# Designing an antibody Fv against a DUF1801 domain

This site on a DUF1801 domain-containing protein from Lacisediminihabitans mixes aromatic and aliphatic side chains with arginines, a lysine and exposed backbone. A binder must cover the greasy parts without leaving polar groups unpartnered. All structures and binding effects here are computed, and none has been tested experimentally.

Target: MGEQFATVDEYIASFPTEVRPVLERVRGELRGAAPDSIETISYGMPTIVLDGRRLAYFAGWKRHVALYAVPTMRVELERQLAPYRGDKGTLSFPYSEPVPYGLIRRVADDLVRLRQRISG

Starting Fv: VH: QVQLQESGPGLVKPSETLSLTCTVSGGSSSSSLLIYGWIRQPPGKGLEWIGSILDTIFREYNPSLKSRVTISVDTSKNQFSLKMNSMTAADTAVYYCARYPLLMDLILNSDDDDDKYYWGQGTLVTVSS VL: QSALTQPPSVSGAPGQRVAISCTGSSAHTLREMEVHWYQQLPRTAPKLLIYGNDQRPSGVPDRFSGSQSGTSASLVITGLQPEDEADYFCQSEDIKLNAEVFGTGTKVTVL

A model of the two together, with the target as the first chain:
Amino acid sequence: MGEQFATVDEYIASFPTEVRPVLERVRGELRGAAPDSIETISYGMPTIVLDGRRLAYFAGWKRHVALYAVPTMRVELERQLAPYRGDKGTLSFPYSEPVPYGLIRRVADDLVRLRQRISG
Amino acid sequence: QVQLQESGPGLVKPSETLSLTCTVSGGSSSSSLLIYGWIRQPPGKGLEWIGSILDTIFREYNPSLKSRVTISVDTSKNQFSLKMNSMTAADTAVYYCARYPLLMDLILNSDDDDDKYYWGQGTLVTVSS
Amino acid sequence: QSALTQPPSVSGAPGQRVAISCTGSSAHTLREMEVHWYQQLPRTAPKLLIYGNDQRPSGVPDRFSGSQSGTSASLVITGLQPEDEADYFCQSEDIKLNAEVFGTGTKVTVL
Repeated sequence: MGEQFATVDEYIASFPTEVRPVLERVRGELRGAAPDSIETISYGMPTIVLDGRRLAYFAGWKRHVALYAVPTMRVELERQLAPYRGDKGTLSFPYSEPVPYGLIRRVADDLVRLRQRISG
Repeated sequence: QVQLQESGPGLVKPSETLSLTCTVSGGSSSSSLLIYGWIRQPPGKGLEWIGSILDTIFREYNPSLKSRVTISVDTSKNQFSLKMNSMTAADTAVYYCARYPLLMDLILNSDDDDDKYYWGQGTLVTVSS
Repeated sequence: QSALTQPPSVSGAPGQRVAISCTGSSAHTLREMEVHWYQQLPRTAPKLLIYGNDQRPSGVPDRFSGSQSGTSASLVITGLQPEDEADYFCQSEDIKLNAEVFGTGTKVTVL
């Protein structure tokens, strides 16, 4: 199977059976925060697009799922994100621990809010 | 100040492979993931995006060029490169490298030089038939 | 290859206002474009002029402004100066193809 996927469904289907529910749930939290969004594949990654602008990127890896380009969040949220922070706005969530889907949803909600302020 | 400079041959024979390198100087680590791209401009014409690489791994290519284009990064030399196979006279153009942050519109109030959009000076590549 | 249409040229006298349109193709079903604008002086590299539809980088005079509505965007130059004579390109992304696209370019002439 090549590394280029036409759809997020194809992308997720390329992963081991035990990883797919994690990727589907991350997908669901991002889409739930932005119900008017569409999905595409950009740079080989599932990408959420809201109002013609890219909102969020996520990718599955061997041992974790990551969100990319997540700016510094409000202080209280950022404190909760600290265990998952990597370089350059990356959040990494190991499969070996419970993935904090509620926290991911809060990040997504704030990304939408930031988008609205920039547009507005 | 961040600067980008293209280097490579100015003349390529038809059917051969173009190989260009862009050297990034100045700057330090960015607070954002960066996209490194190649754009070309045929003489007297508009700009055409060739492809980009996000960080060091993730690549996107213009669908019309994808079959013959490869972009790569050498972080130890602060360089990124373009290879384009099967050159023809239609590929004669000025080739630019560029660098910009992912999701530039979400980076509020950034004055960081590493978070800006930079272009190289451009290098003319002529394909002689 | 370009999905963004610009007028080939516009002109104005010093001090006047000119506007450059950038229109996306309906074939790509763009609902709201995110547009960047570049100024290109003769035989030089493009320079970012406006990003994110209406944001000016540091060093760009406030007589340059951008706006966007739907699949159309506009760059406005007020108080036109002789040094504004250049080519201007818009740029956006084709979400279906995941490709960067540039506008056809507009030559601004200062009379």

Binder residues are marked HC (heavy chain) or LC (light chain), and unmarked residues are the target's. Numbering is sequential along each chain. Each mutant is built on and compared with the template, the best design so far.

## LC CDR3

Against the template, the LC N98L mutant ties on predicted affinity. LC Asn98 hydrogen-bonds to the backbone of Ile41, whereas leucine only grazes Thr40 and Ile41. That bond seems to be worth little, and the edit is not kept.

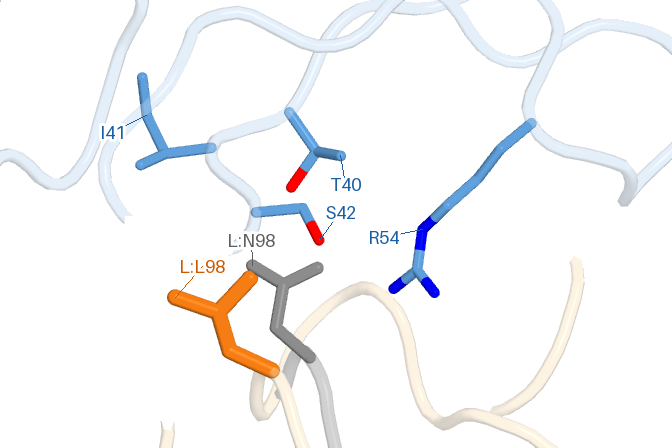
LC N98L beside Thr40, Ile41, Ser42 and Arg54, with the old side chain gray, the new one orange and target residues blue. Dashes in these pictures mark polar contacts in a single prediction; only those that persist from model to model count as bonds in the text.

Following LC K96N, modeled binding is essentially unaltered. Neither side chain holds a contact with the target, so the charge probably matters little here. The template stays.

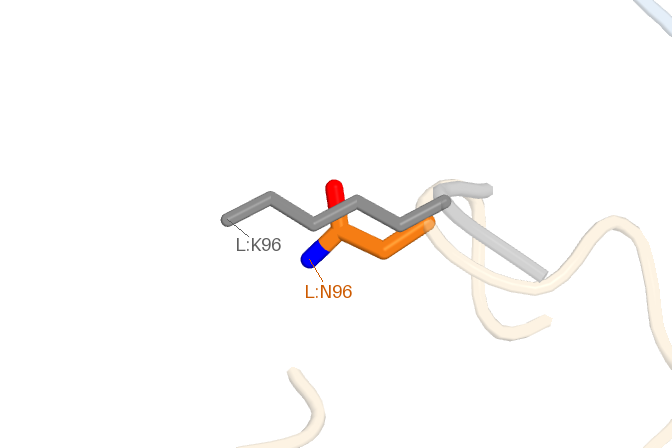
LC K96N, with the old binder laid onto the new pose and no target residue close enough to draw.

## The HC hydrophobic contacts

The prediction for HC F58V+D105Q+L106D is a probable loss in affinity. HC Phe58 lies against Tyr43, Met45 and Trp61, but valine reaches only Tyr43. The HC Asp105 salt bridge to Arg115 becomes a hydrogen bond, and aspartate gives up the packing of HC Leu106 on Arg115 and Ile118. Any of these could contribute, and none is kept.

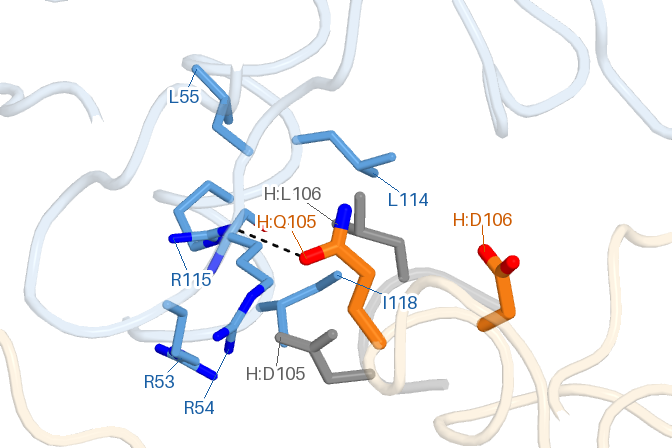
HC D105Q+L106D near Arg54, Leu114, Arg115 and Ile118.

In the presence of HC F58M, predicted binding appears about the same. Methionine keeps Tyr43 and trades Met45 and Trp61 for Met1, suggesting that the ring is not essential. The template is unchanged.

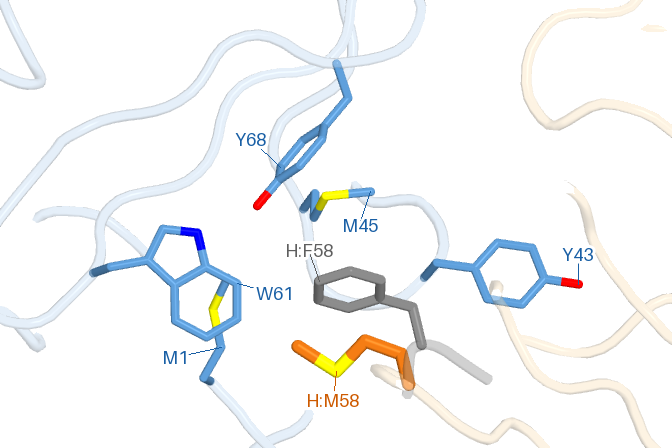
HC F58M among Met1, Tyr43, Met45, Trp61 and Tyr68.

Adding HC I35Y+L103E should make binding far weaker, and no reliable pose emerges. In the template, HC Ile35 rests on Tyr43 and HC Leu103 on Arg54, Tyr57 and Ala69. Tyrosine may crowd the first site, or glutamate may be costly to bury in the second. Both edits are dropped.

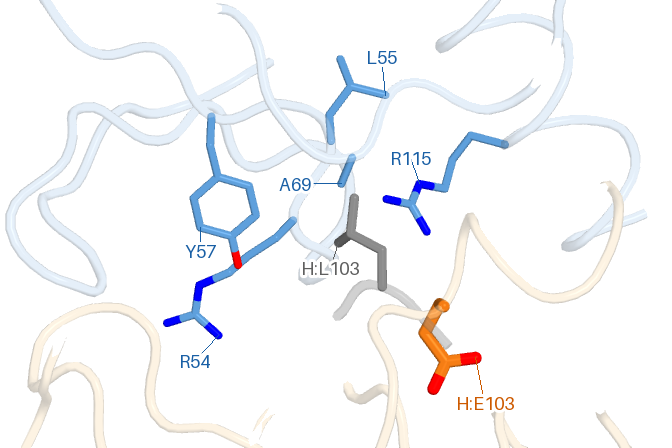
HC L103E laid onto the earlier pose, near Arg54, Tyr57 and Ala69.

## The LC face around Arg53 and Arg54

When LC E93F+N98R is introduced, the modeled complex is tighter. Phenylalanine replaces the LC Glu93 salt bridge to Arg54 with packing against the same residue. LC Arg98 exchanges the Ile41 backbone bond for bonds to the Phe5 and Ala6 backbone, and leans on Ala6 and Ile41. LC Met33 also settles against Val49 and Arg54. Broader packing plausibly outweighs the lost charge pair, though the credit cannot be divided. This mutant becomes the template.

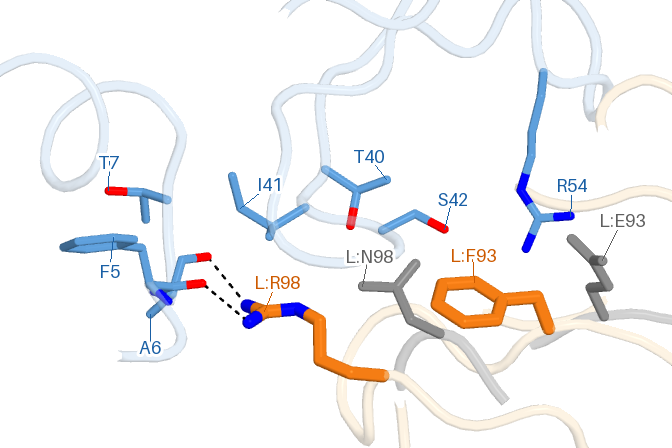
LC E93F+N98R with Phe5, Ala6, Ile41 and Arg54.

The HC S32R + LC E34Y mutant loses heavily on predicted affinity and has no dependable pose. LC Glu34 pairs its backbone with Gly52 and forms a salt bridge with Arg53, which tyrosine cannot do. HC Ser32 only brushes Lys88, but arginine there could bring like charges together. Neither edit is kept.

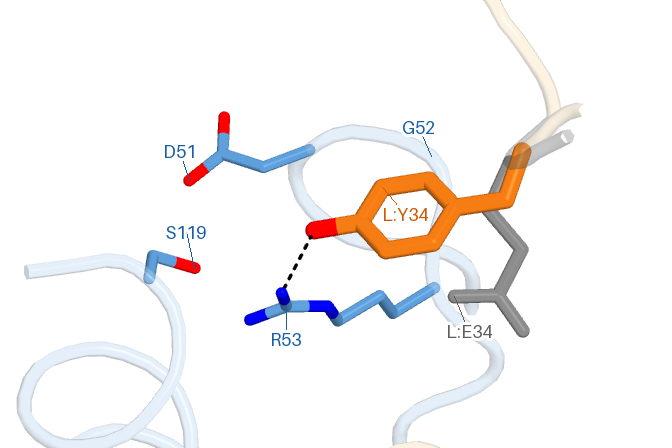
LC E34Y near Asp51, Gly52 and Arg53.

## Around HC CDR2 and Tyr43

Following HC E60Q, computed binding is enhanced. Glutamine keeps the packing on Tyr43 and the bond to its backbone, and adds contact with Ser42. A neutral amide can both donate and accept hydrogen bonds and is cheaper to bury than a carboxylate, which may explain a gain despite some contacts lost elsewhere. The edit enters the template.

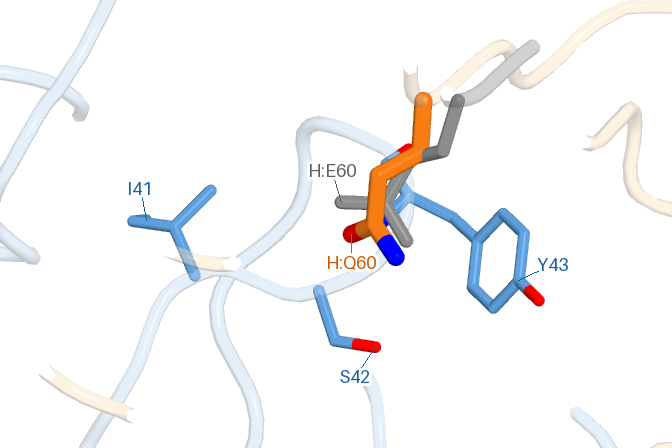
HC E60Q beside Ile41, Ser42 and Tyr43.

For HC S32G+F58L, the model points to a probable loss in affinity. HC Phe58 now touches Tyr43, Met45, Ala59, Trp61 and Tyr68, and leucine loses Tyr43 and Ala59. Glycine skims Lys88 as serine does, but may loosen its loop. The pair is not kept.

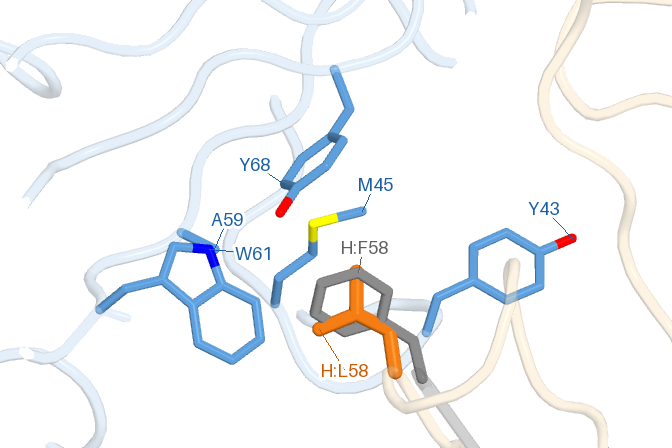
HC F58L among Tyr43, Met45, Ala59, Trp61 and Tyr68.

With HC F58L+N109L + LC E32R, predicted binding appears enhanced. HC Leu58 covers just Met45 and Trp61, HC position 109 remains out of contact, and LC Arg32 packs on Ile38 as glutamate does. Elsewhere, HC Ser30 bonds to Lys88, HC Ile57 reaches Tyr68 and HC Gln60 bonds to the Gly44 backbone, while HC Ser52 and HC Leu54 leave Tyr43 and HC Asp55 loses its Lys88 salt bridge. The gain may come from this resettling, since F58L features in both a loss and a gain. All three edits join the template.

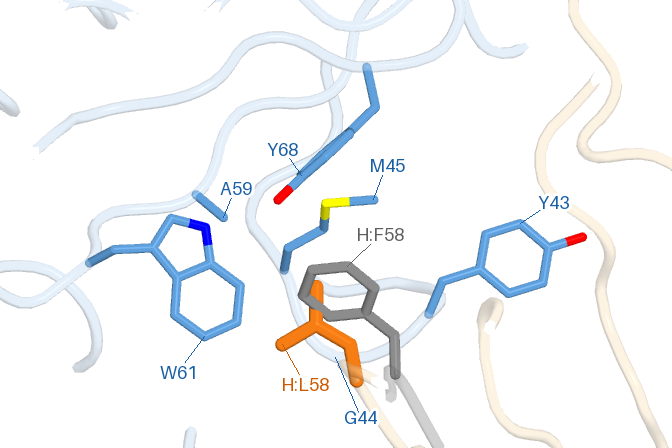
HC F58L with Tyr43, Met45, Trp61 and Tyr68.

Adding HC R59T+L103N should make binding tighter, according to the model. HC position 59 barely reaches Tyr43 and Gly44 with either side chain. HC Leu103 has by now left the target, and asparagine stays clear too. HC Asp105 gains a hydrogen bond to Tyr43, but other contacts lapse, so the cause is unclear. Both edits are carried forward.

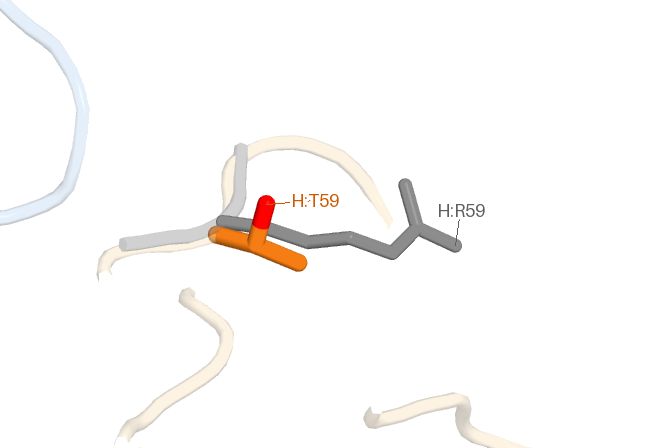
HC R59T, with no target residue close enough to draw.

## The central contacts and their surroundings

When HC S32G+I35A is introduced, the predicted complex is far weaker and has no credible pose. HC Ser32 is marginal to Lys88, whereas HC Ile35 packs on Tyr43. An earlier S32G mutant holds its pose, so shrinking the isoleucine is the likelier cause, though it is not tested alone. The template stands.

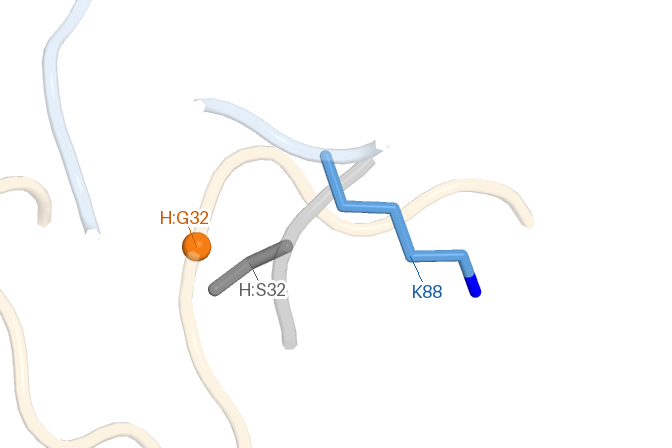
HC S32G laid onto the earlier pose, near Lys88.

Against the template, HC L106Y loses on predicted affinity. HC Leu106 now nestles among Arg54, Leu55, Tyr57 and Ala69, but tyrosine touches only Pro71. Neighboring HC Asp105 loses its Tyr43 bond and switches its salt bridge from Arg54 to Arg53. The ring seems too large for this niche, and leucine stays.

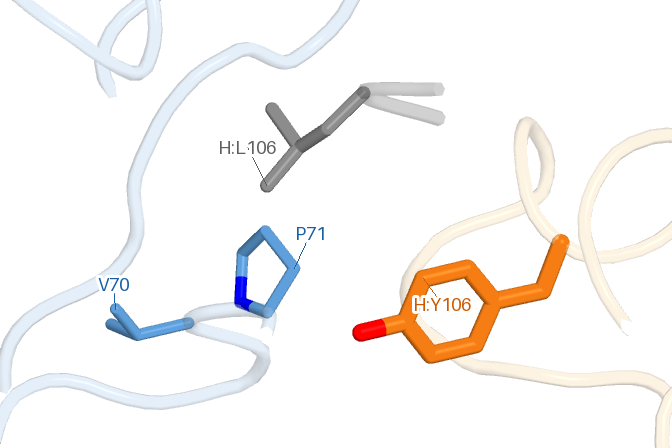
HC L106Y near Val70 and Pro71, with the old binder laid onto the new pose.

Following HC S32G+I35A + LC I95L, computed binding is sharply reduced, again without a reliable pose. In the template, LC Ile95 packs on Ile38 and bonds through its backbone to Thr40. The HC pair already causes such a loss, so this discarded mutant says little about the leucine.

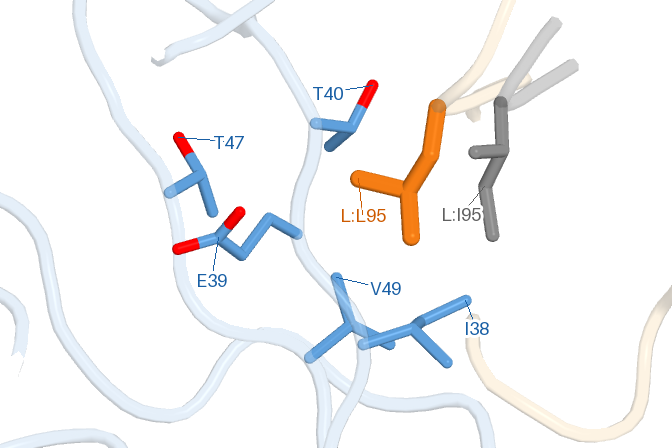
LC I95L laid onto the earlier pose, near Ile38, Thr40 and Val49.

The prediction for HC Y117E is a large loss in affinity. Neither residue holds a target contact, yet HC Leu58 leaves Trp61, and the bonds from HC Gln60 to Gly44 and HC Tyr61 to Gln4 disappear. The tyrosine may support the CDR3 loop from within the Fv. It is retained.

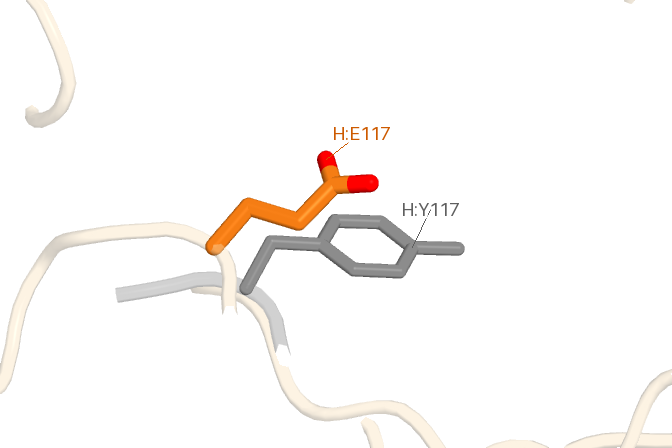
HC Y117E, with no target residue close enough to draw.

In the presence of HC S52M+Q60K + LC R98Y, modeled binding appears greatly diminished, and no pose is trustworthy. Methionine adds bulk where HC Ser52 just reaches Tyr43. The other edits replace HC Gln60 and LC Arg98, which bond to the backbone of Gly44 and Phe5. Crowding or lost bonds could be responsible, and all three edits are dropped.

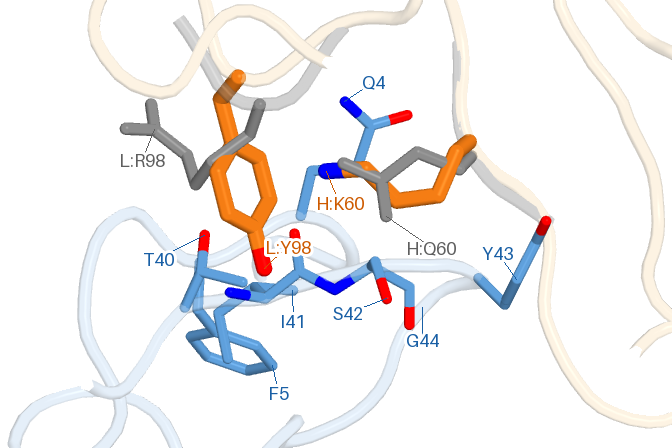
HC Q60K + LC R98Y laid onto the earlier pose, near Phe5, Ile41, Tyr43 and Gly44.

Adding HC S29I is expected to make binding far weaker. Serine only grazes Lys88, and isoleucine makes no lasting contact. The pose shifts, taking HC Ile57 off Trp61 and HC Leu58 off Met45 and Trp61. A branched hydrophobe may reshape CDR1, although the local contacts do not explain the loss. The edit is not kept.

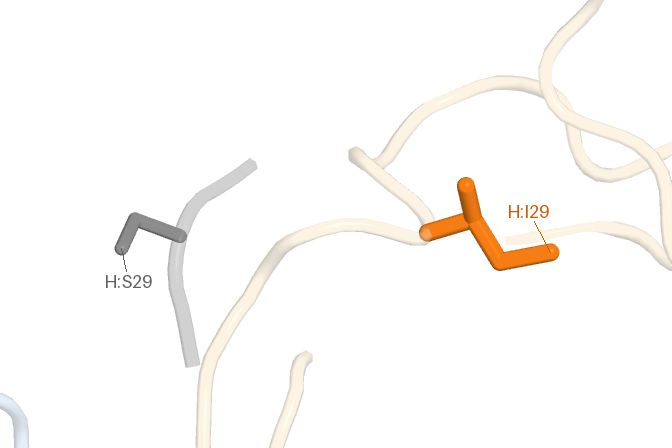
HC S29I, with the old binder laid onto the new pose and no target residue close enough to draw.

## What the target asks of a binder

The best design carries HC F58L+R59T+E60Q+L103N+N109L and LC E32R+E93F+N98R. It has a confidently modeled interface and is predicted to bind far better than the starting Fv.

Final Fv: VH: QVQLQESGPGLVKPSETLSLTCTVSGGSSSSSLLIYGWIRQPPGKGLEWIGSILDTILTQYNPSLKSRVTISVDTSKNQFSLKMNSMTAADTAVYYCARYPLNMDLILLSDDDDDKYYWGQGTLVTVSS VL: QSALTQPPSVSGAPGQRVAISCTGSSAHTLRRMEVHWYQQLPRTAPKLLIYGNDQRPSGVPDRFSGSQSGTSASLVITGLQPEDEADYFCQSFDIKLRAEVFGTGTKVTVL

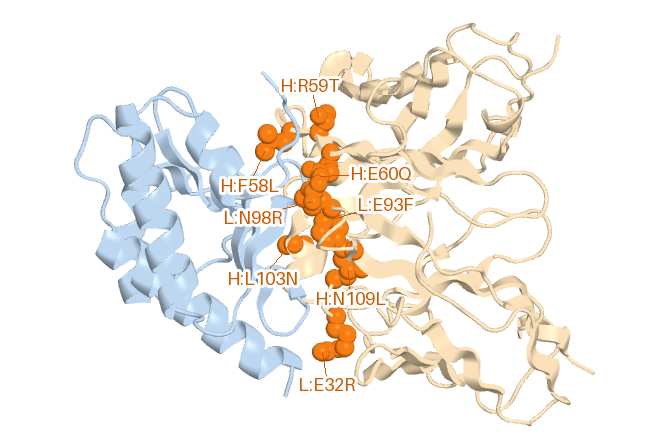
The final complex, with the target pale blue, the binder pale orange and side chains that differ from the start as orange spheres.

The predictions favor surrounding Tyr43 with aliphatic packing from HC Ile35 and HC Leu102, hydrogen bonds from HC Tyr100 and HC Asp105, and a neutral amide at HC 60. Beside it, Met45 and Trp61 take a sizable hydrophobe at HC 58, not necessarily aromatic. The niche at Leu55, Tyr57 and Ala69 prefers leucine to tyrosine at HC 106.

In the best model, acids meet the arginines: LC Glu34 at Arg53, and HC Asp105 and LC Glu100 at Arg54. LC Phe93 adds packing on Arg54, LC Arg98 reaches the Phe5 backbone, and LC Ile95 covers Ile38.

The predictions argue against HC S29I and HC Y117E, even though both positions lie outside the main contacts. Resizing HC Ile35 or removing the LC Glu34 charge also looks risky, though that evidence comes only from combined edits.